Mutations in a minibinder designed against endoribonuclease YbeY

The target, endoribonuclease YbeY from Eubacteriales: MKSYVHQRKEVRPVSSLKIRFSGDKECRDKEAEELMKKSSRAALKKVAPDWHCSVDITLTNDEGICQINGEYRDKPVPTDILSFPLLDMVNGEYEGDLEMEVDPDTGLVPLGDMILSVERARAQAEEYGHSFDRECAYLTVHSMLHLLGYDHEREEEDRRLMRNLEEEIMQELGLLRETGENI

The starting binder, 66 residues long: MTEEERELAAAIARYRAAVRERVGGNPKLVAFFEGILQKVLNLTFPTPRQKAEKVLRAIERNLEPR

Co-folded model of the target and the binder:
């Protein structure tokens, strides 16, 4: 008898991401949140496959996010998502000693916070012809890349890099639209 | 108190003042920004000066008008 299967599940280097949702009860949506967890983990795995991290996601409405966004004084339209990175990263690269960033209570590297207006996400999903869940997943991937040091406003090359990563991640999630028309 | 510890205390005080000015009328948002501060303060390995630098950067990114 071939008795020994020494392929017991090998421990492979993988990323892990602990995600905490908070926010107003009426903004919570179980199906969207599960997809956002999957999306956040996919983004981390793509960019930093060996990291063990945490992220906090706050779900709110347009009024809630408006108070934080400093650009609202001259722009009465609320934004869809805000990102609050804790690490100084550039395009997925961290130059410091990552152990300096570990939270002793969790053993994880906290990447930061994101705040998403579900009201804005719903409006954008309708405008773009997507489900609300799909729009939440995209915004989450976008924000995760910001937490990991990507910035679509620096230079054209940086914008293309971030867009290509978003497309790759969304494709791996099975959420890619036709030819990136709807990032 | 060391020079570095004094720098950190000053950065923390400035952070909390900026939070009160920016969102002090909204207890949920005050708690949100306090949570960010606590993530920095809870790190074990950075020196007090390194923590102060992180706190000041958080003010610049998140709490100062542009």
């Amino acid at each position: 008898m071939k008795s020994y299967v020494h392929q017991r599940k090998e421990v492979r280097p993988v990323s892990s991401l602990k995600i905490r949702f908070s926010g107003d009860k009426e903004c919570r949506d179980k199906e969207a949140e599960e997809l956002m967890k999957k999306s956040s983990r996919a983004a981390l795995k793509k960019v930093a496959p060996d990291w063990h991290c945490s992220v906090d996601i706050t779900l709110t409405n347009d009024e809630g996010i408006c108070q934080i966004n400093g650009e609202y004084r001259d722009k009465p339209v609320p934004t869809d998502i805000l990102s609050f990175p804790l690490l100084d990263m550039v395009n997925g690269e961290y130059e410091g000693d990552l152990e300096m960033e570990v939270d002793p209570d969790t053993g994880l590297v906290p990447l930061g916070d994101m705040i998403l207006s579900v009201e804005r996400a719903r409006a954008q999903a309708e405008e773009y012809g997507h489900s609300f869940d799909r729009e939440c997943a995209y915004l989450t991937v976008h924000s995760m890349l910001h937490l990991l040091g990507y910035d679509h406003e620096r230079e054209e090359e940086d914008r293309r890099l971030m867009r290509n990563l978003e497309e790759e991640i969304m494709q791996e999630l099975g959420l890619l639209r036709e030819t990136g028309e709807n990032i | 108190m060391t020079e570095e510890e004094r720098e950190l205390a000053a950065a923390i005080a400035r952070y909390r003042a900026a939070v009160r000015e920016r969102v002090g009328g909204n207890p949920k948002l005050v708690a949100f920004f306090e949570g960010i501060l606590q993530k920095v303060l809870n790190l074990t390995f950075p020196t007090p000066r390194q923590k102060a630098e992180k706190v000041l950067r958080a003010i610049e990114r998140n709490l100062e008008p542009r």

The site centres on a hydrophobic patch of target residues Ile68, Phe84, Leu86 and Ile115, bordered by acidic side chains. The binder's second helix lies across it, the following loop meets target Met100 and Glu101, and the third helix reaches target Pro85 and Asp88.

All structures and binding outcomes here come from prediction, not measurement. Each round mutates the template, the best design so far. Mutated residues belong to the binder, and their contact partners to the target.

1. F32Y, K39R and K54R are all conservative mutations. Binder Phe32 rests on target Phe84, Asp113 and Ile115, Lys39 pairs with Asp56 and Asp113, and Lys54 with Glu101. Computed binding goes down sharply. No reliable pose emerges, so contacts cannot explain the loss, though the added hydroxyl or bulkier charged groups may fit poorly.

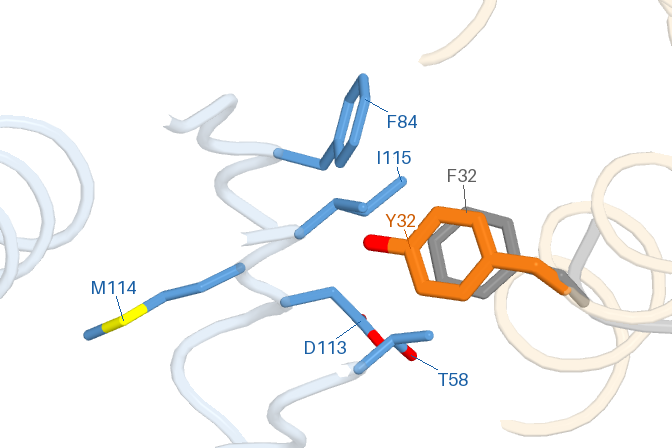
F32Y near target Phe84, Asp113 and Ile115, with the old side chain gray, the new one orange and target residues blue. Here and below, any dashes link polar atoms that lie close in one sampled model; a bond that most other predictions lack is treated as absent in the text.

2. I36R, N42F and R57F replace an isoleucine touching target Phe84, an asparagine hydrogen-bonded to Asp103 and Asp105, and an arginine paired with Asp88. The predicted loss is large. Arg36 forms a salt bridge with Asp113 and Phe57 lies along Pro85 to Asp88, but Phe42 has no lasting partner. Burying a charge or giving up polar bonds may outweigh these additions.

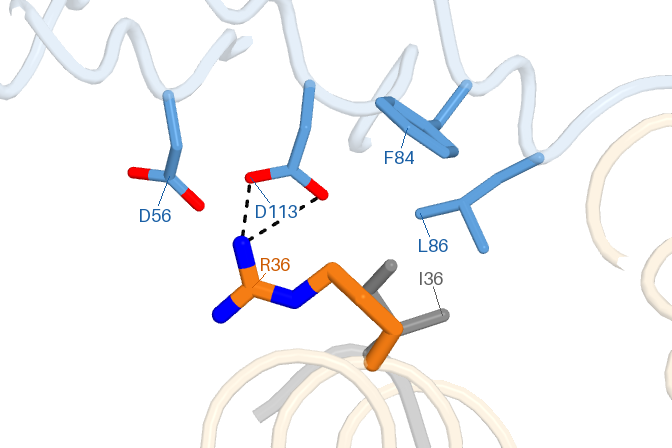
I36R among target Asp56, Phe84, Leu86 and Asp113.

3. K28L, F33L and I36M alter the second helix, where Lys28 pairs with target Asp24, Phe33 contacts Ile68 and Phe84, and Ile36 also meets Phe84. The variant scores far below the template. Leu28 touches Gly23 and Met36 keeps Phe84, but Leu33 loses steady contact. The missing ring or salt bridge could be responsible.

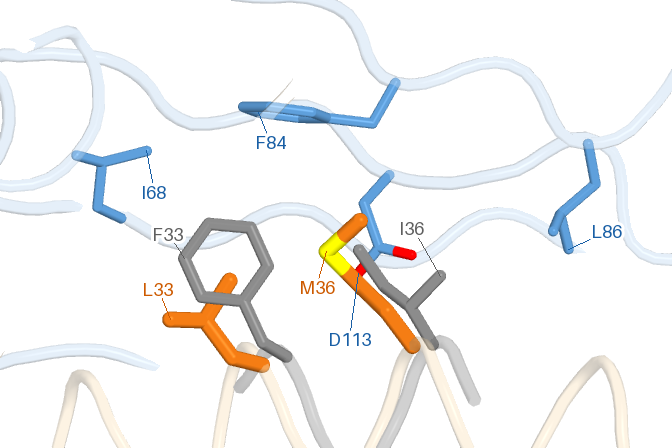
I36M and F33L beside target Ile68, Phe84, Leu86 and Asp113.

4. E21A changes a first-helix residue with no regular partner, while L43R and F45Y change loop residues resting on target Glu101 and Met100, respectively. Computed binding goes up, and this design becomes the template. Arg43 bonds to the Glu101 backbone, pairs with Asp103 and lies against Pro110. Tyr45 keeps Met100 and adds a hydrogen bond to Glu101, while Ala21 stays clear. The loop mutations probably help by combining packing with donors suited to an acidic surface, though neither is tested alone.

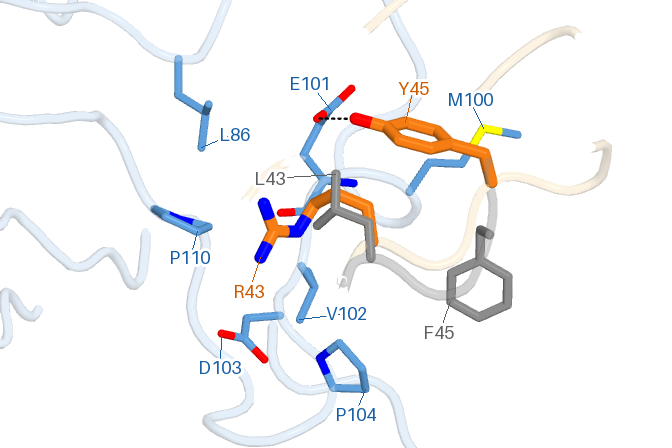
L43R and F45Y with target Met100, Glu101, Asp103 and Pro110.

5. L29M, R43Q and R66Y affect a leucine against target Ile68, the new loop arginine and the unengaged terminal residue. Predicted affinity is lower. Met29 retains Ile68 and Tyr66 bonds to Arg73, but Gln43 keeps only its packing against Glu101. Losing the arginine's polar bonds is a plausible cause.

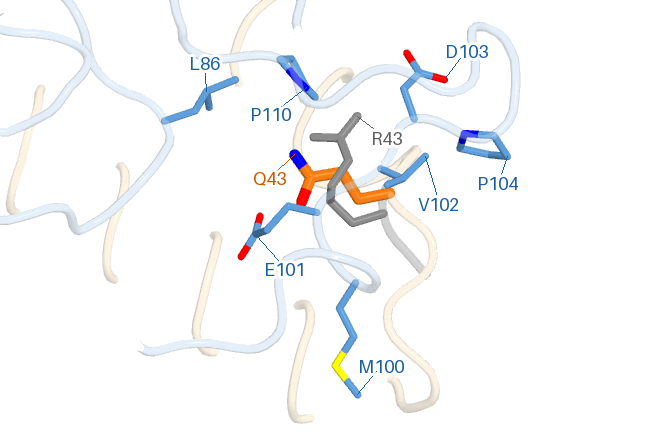
R43Q near target Glu101, Asp103 and Pro110.

6. R43Q returns alongside R22Q and R66P. In this template, Arg22 of the first helix leans on target Tyr72 and bonds to its backbone, while Arg66 is free. The result is expected to be a weaker binder. Gln22 bonds to the Ile68 backbone, Pro66 stays unengaged, and Gln43 again merely touches Glu101. The repeated loss casts suspicion on R43Q without isolating it.

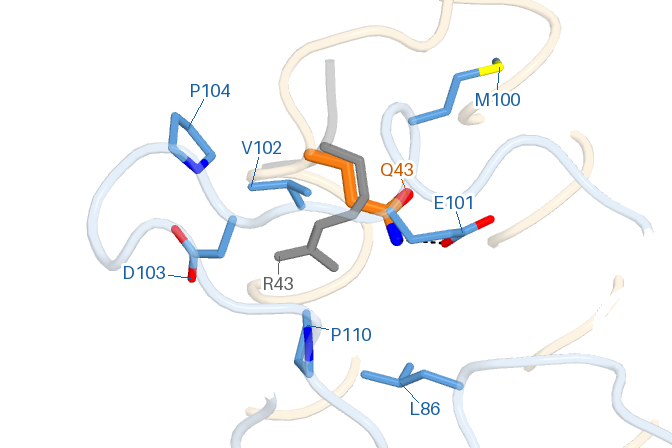
R43Q beside the target stretch from Met100 to Pro104.

7. R22A, K54P and R61K come together. Arg22 meets target Tyr72, Lys54 bonds to Tyr94 and Glu101, and Arg61 spans the Pro85 and Leu86 backbones and the Asp88 carboxylate. A predicted loss follows. Ala22 grazes Gln67, Pro54 has no stable partner, and Lys61 only rests against Asp88. Besides removing bonds, the proline may distort the third helix.

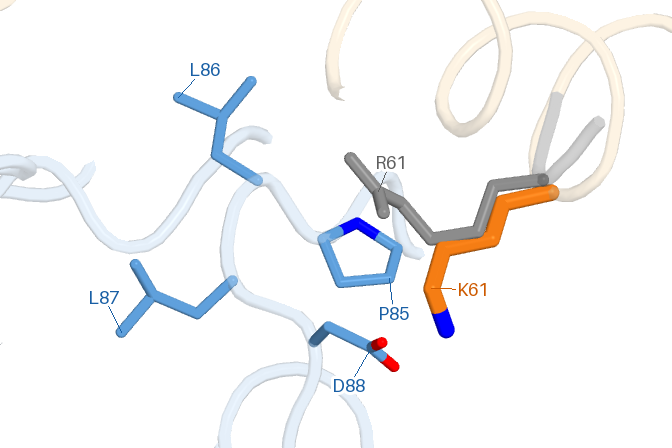
R61K with target Pro85, Leu86, Leu87 and Asp88.

8. N26R, R43H and R57K replace a loop asparagine brushing target Gln67 and Glu71, and the arginines paired with Asp103 and Asp88. The design scores below the template. Arg26 contacts Gln67 and Lys57 preserves the Asp88 bridge, whereas His43 touches only Glu101. Shorter and mostly uncharged, histidine seems an incomplete substitute.

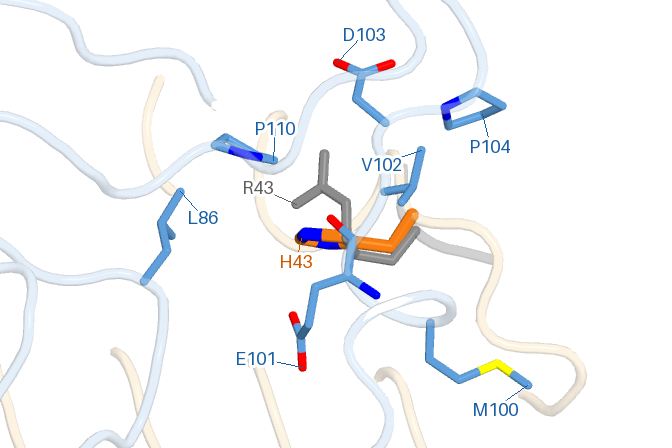
R43H near target Glu101, Asp103 and Pro110.

9. R22G, K28Y and R61Y exchange basic residues on all three helices, whose partners include target Tyr72, Asp24 and Asp88, respectively. Predicted affinity is far lower. The binder cannot be placed with confidence, so any explanation, such as reduced attraction to the acidic surface, is conjecture.

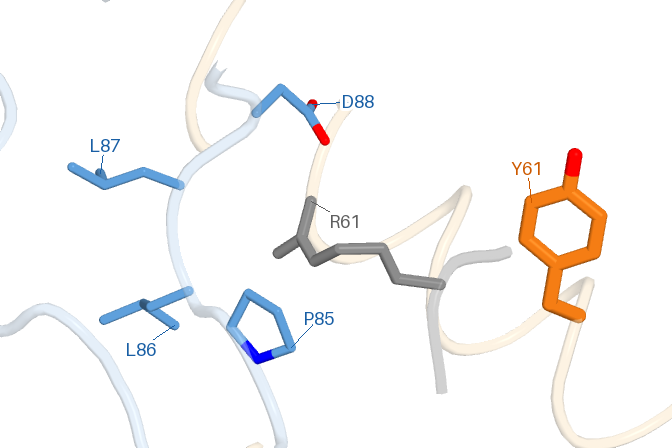
R61Y, overlaid on the template's pose, beside target Pro85 to Asp88.

10. N26L, F33L and N42Q change a light contact with target Gln67 and Glu71, a ring against Tyr72 and Phe84, and the amide bonded to Asp103 and Asp105. Computed binding drops steeply. Leu26 lies against Gln67, but Leu33 and Gln42 only skim the target. As in round 3, leucine may be too small to replace the ring, although the lost hydrogen bonds could also matter.

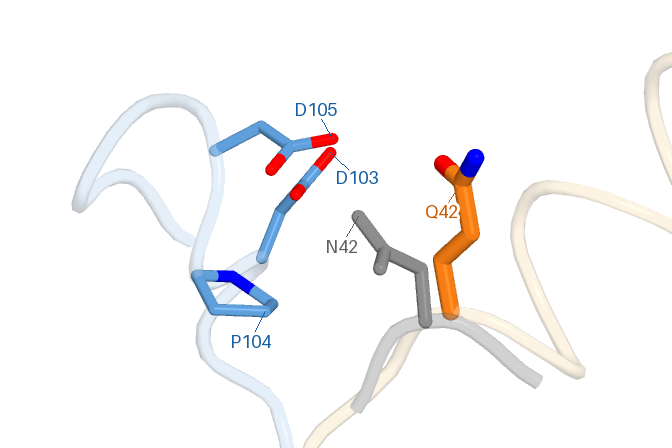
N42Q with target Asp103, Pro104 and Asp105.

11. F32L, N42T and P46N replace the ring on target Phe84, Asp113 and Ile115, the same asparagine, and a loop proline against Met100. This is expected to be a much weaker binder. Leu32 retains only Ile115, Thr42 hardly reaches Pro104, and Asn46 bonds to the Met100 backbone. Binder Tyr45 also lets go of Glu101, suggesting a disturbed loop as well as thinner central packing.

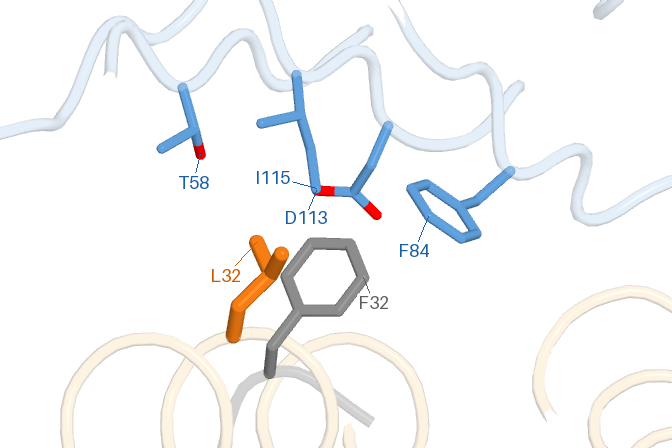
F32L among target Thr58, Phe84, Asp113 and Ile115.

12. N42M and R43K alter neighbours that both engage target Asp103, and R61G replaces the side chain bonded to Pro85, Leu86 and Asp88. A large predicted loss results. Lys43 pairs with Glu101 and still touches Pro110, but Met42 makes only glancing contact and Gly61 nothing steady. Lost bonds and a glycine-loosened helix may both contribute.

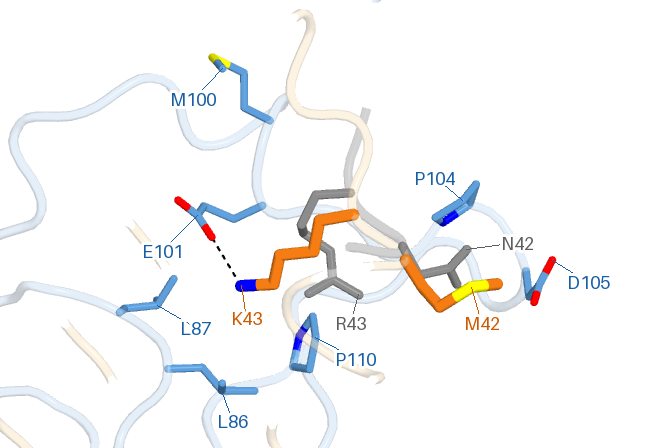
R43K and N42M near target Glu101, Pro104, Asp105 and Pro110.

13. R43L, Y45K and R61Q change the loop residues bonded to target Glu101 and the arginine beside Pro85 to Asp88. Computed binding is essentially unchanged, and the template stays. Leu43 touches Glu101, Gln61 grazes Pro85, and Lys45 keeps Met100 while pairing with Glu99. That new salt bridge may offset the lost bonds, and neither arginine appears indispensable.

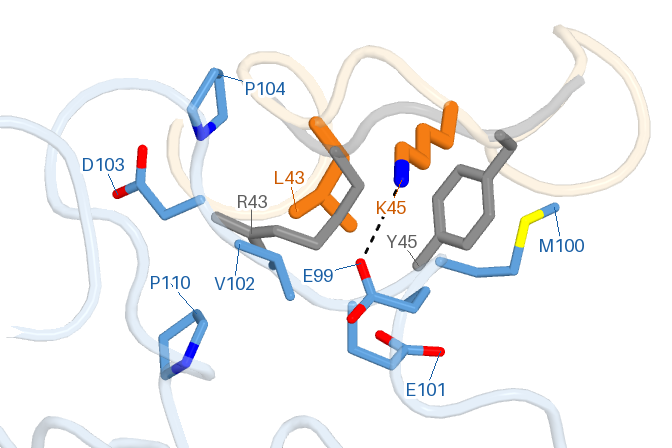
R43L and Y45K with target Glu99, Met100, Glu101 and Asp103.

14. N42V, Y45H and R61F replace hydrogen-bond donors to target Asp103 and Asp105, to Glu101, and to Pro85 and Leu86, respectively. Computed binding goes down. Phe61 settles against Pro85 and Asp88, but Val42 scarcely reaches the target and His45 has no lasting contact. The cost may therefore lie in or near the binder's loop.

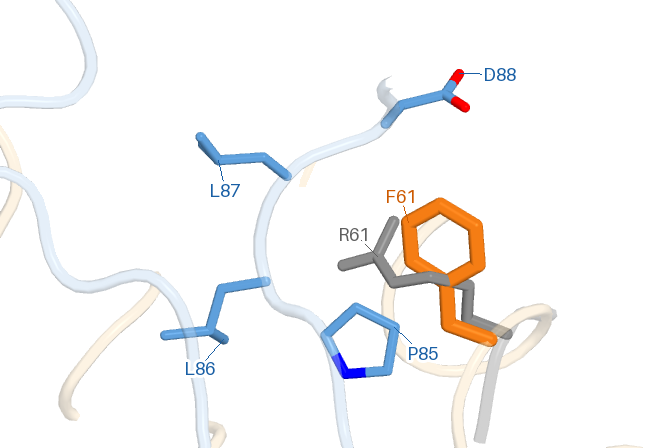
R61F beside target Pro85, Leu86, Leu87 and Asp88.

15. P27E and A58V change second- and third-helix residues without steady partners, while R61M replaces the arginine bonded to target Pro85, Leu86 and Asp88. There is a predicted gain, and all three are kept. Glu27 remains unengaged, Val58 meets Leu86, and Met61 lies along Leu86, Leu87 and Asp88. Binder Lys54 and Asn62 gain bonds to the Leu86 and Pro85 backbones, respectively. Closer hydrophobic packing probably compensates for the arginine, though no mutation is isolated.

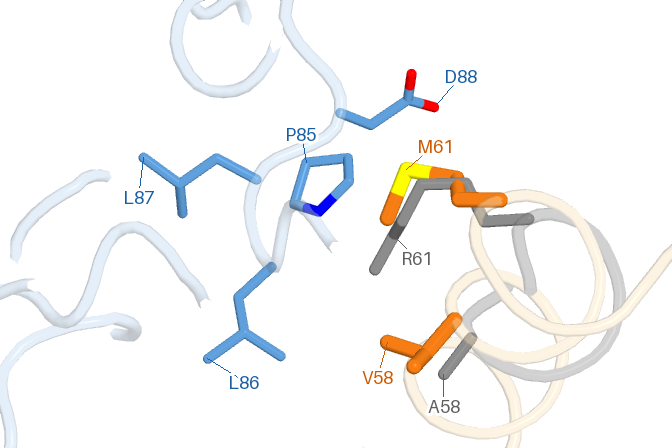
R61M and A58V with target Pro85, Leu86, Leu87 and Asp88.

The best design overall comes from round 15 and carries E21A, P27E, L43R, F45Y, A58V and R61M. Its predicted affinity is far higher than the starting binder's, and its interface is modelled with confidence.

Its sequence: MTEEERELAAAIARYRAAVRARVGGNEKLVAFFEGILQKVLNRTYPTPRQKAEKVLRVIEMNLEPR

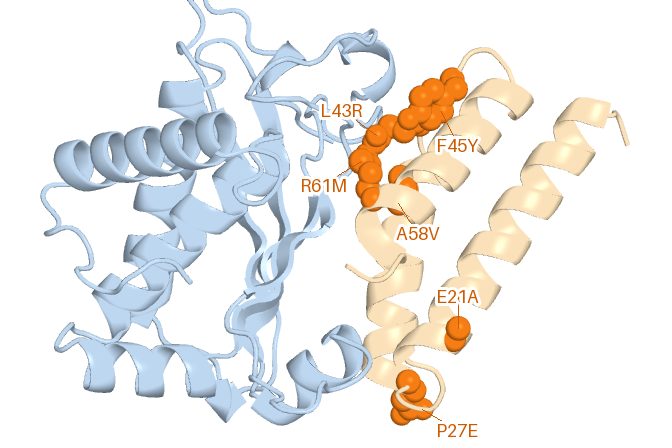
The final complex, with the target pale blue, the binder pale orange and side chains that differ from the start as orange spheres.

The predictions favor a hydrophobic centre with a positively charged rim. Binder Phe32, Phe33 and Ile36 cover target Phe84, while binder Lys28, Lys39, Lys54 and Arg57 pair with the surrounding acids. In the loop, they favor long side chains that both pack and bond, such as Arg43 and Tyr45 at target Glu101. On the third helix, they favor nonpolar Val58 and Met61 together against target Leu86.

Because mutations come in groups, the cautions are provisional. The predictions argue against leucine at binder positions 32 and 33, a charge at 36, glutamine or histidine at 43, and proline or glycine within the third helix. Every variant that replaces binder Asn42 also scores below its template, so it is best retained, even though it is not among the final design's contacts.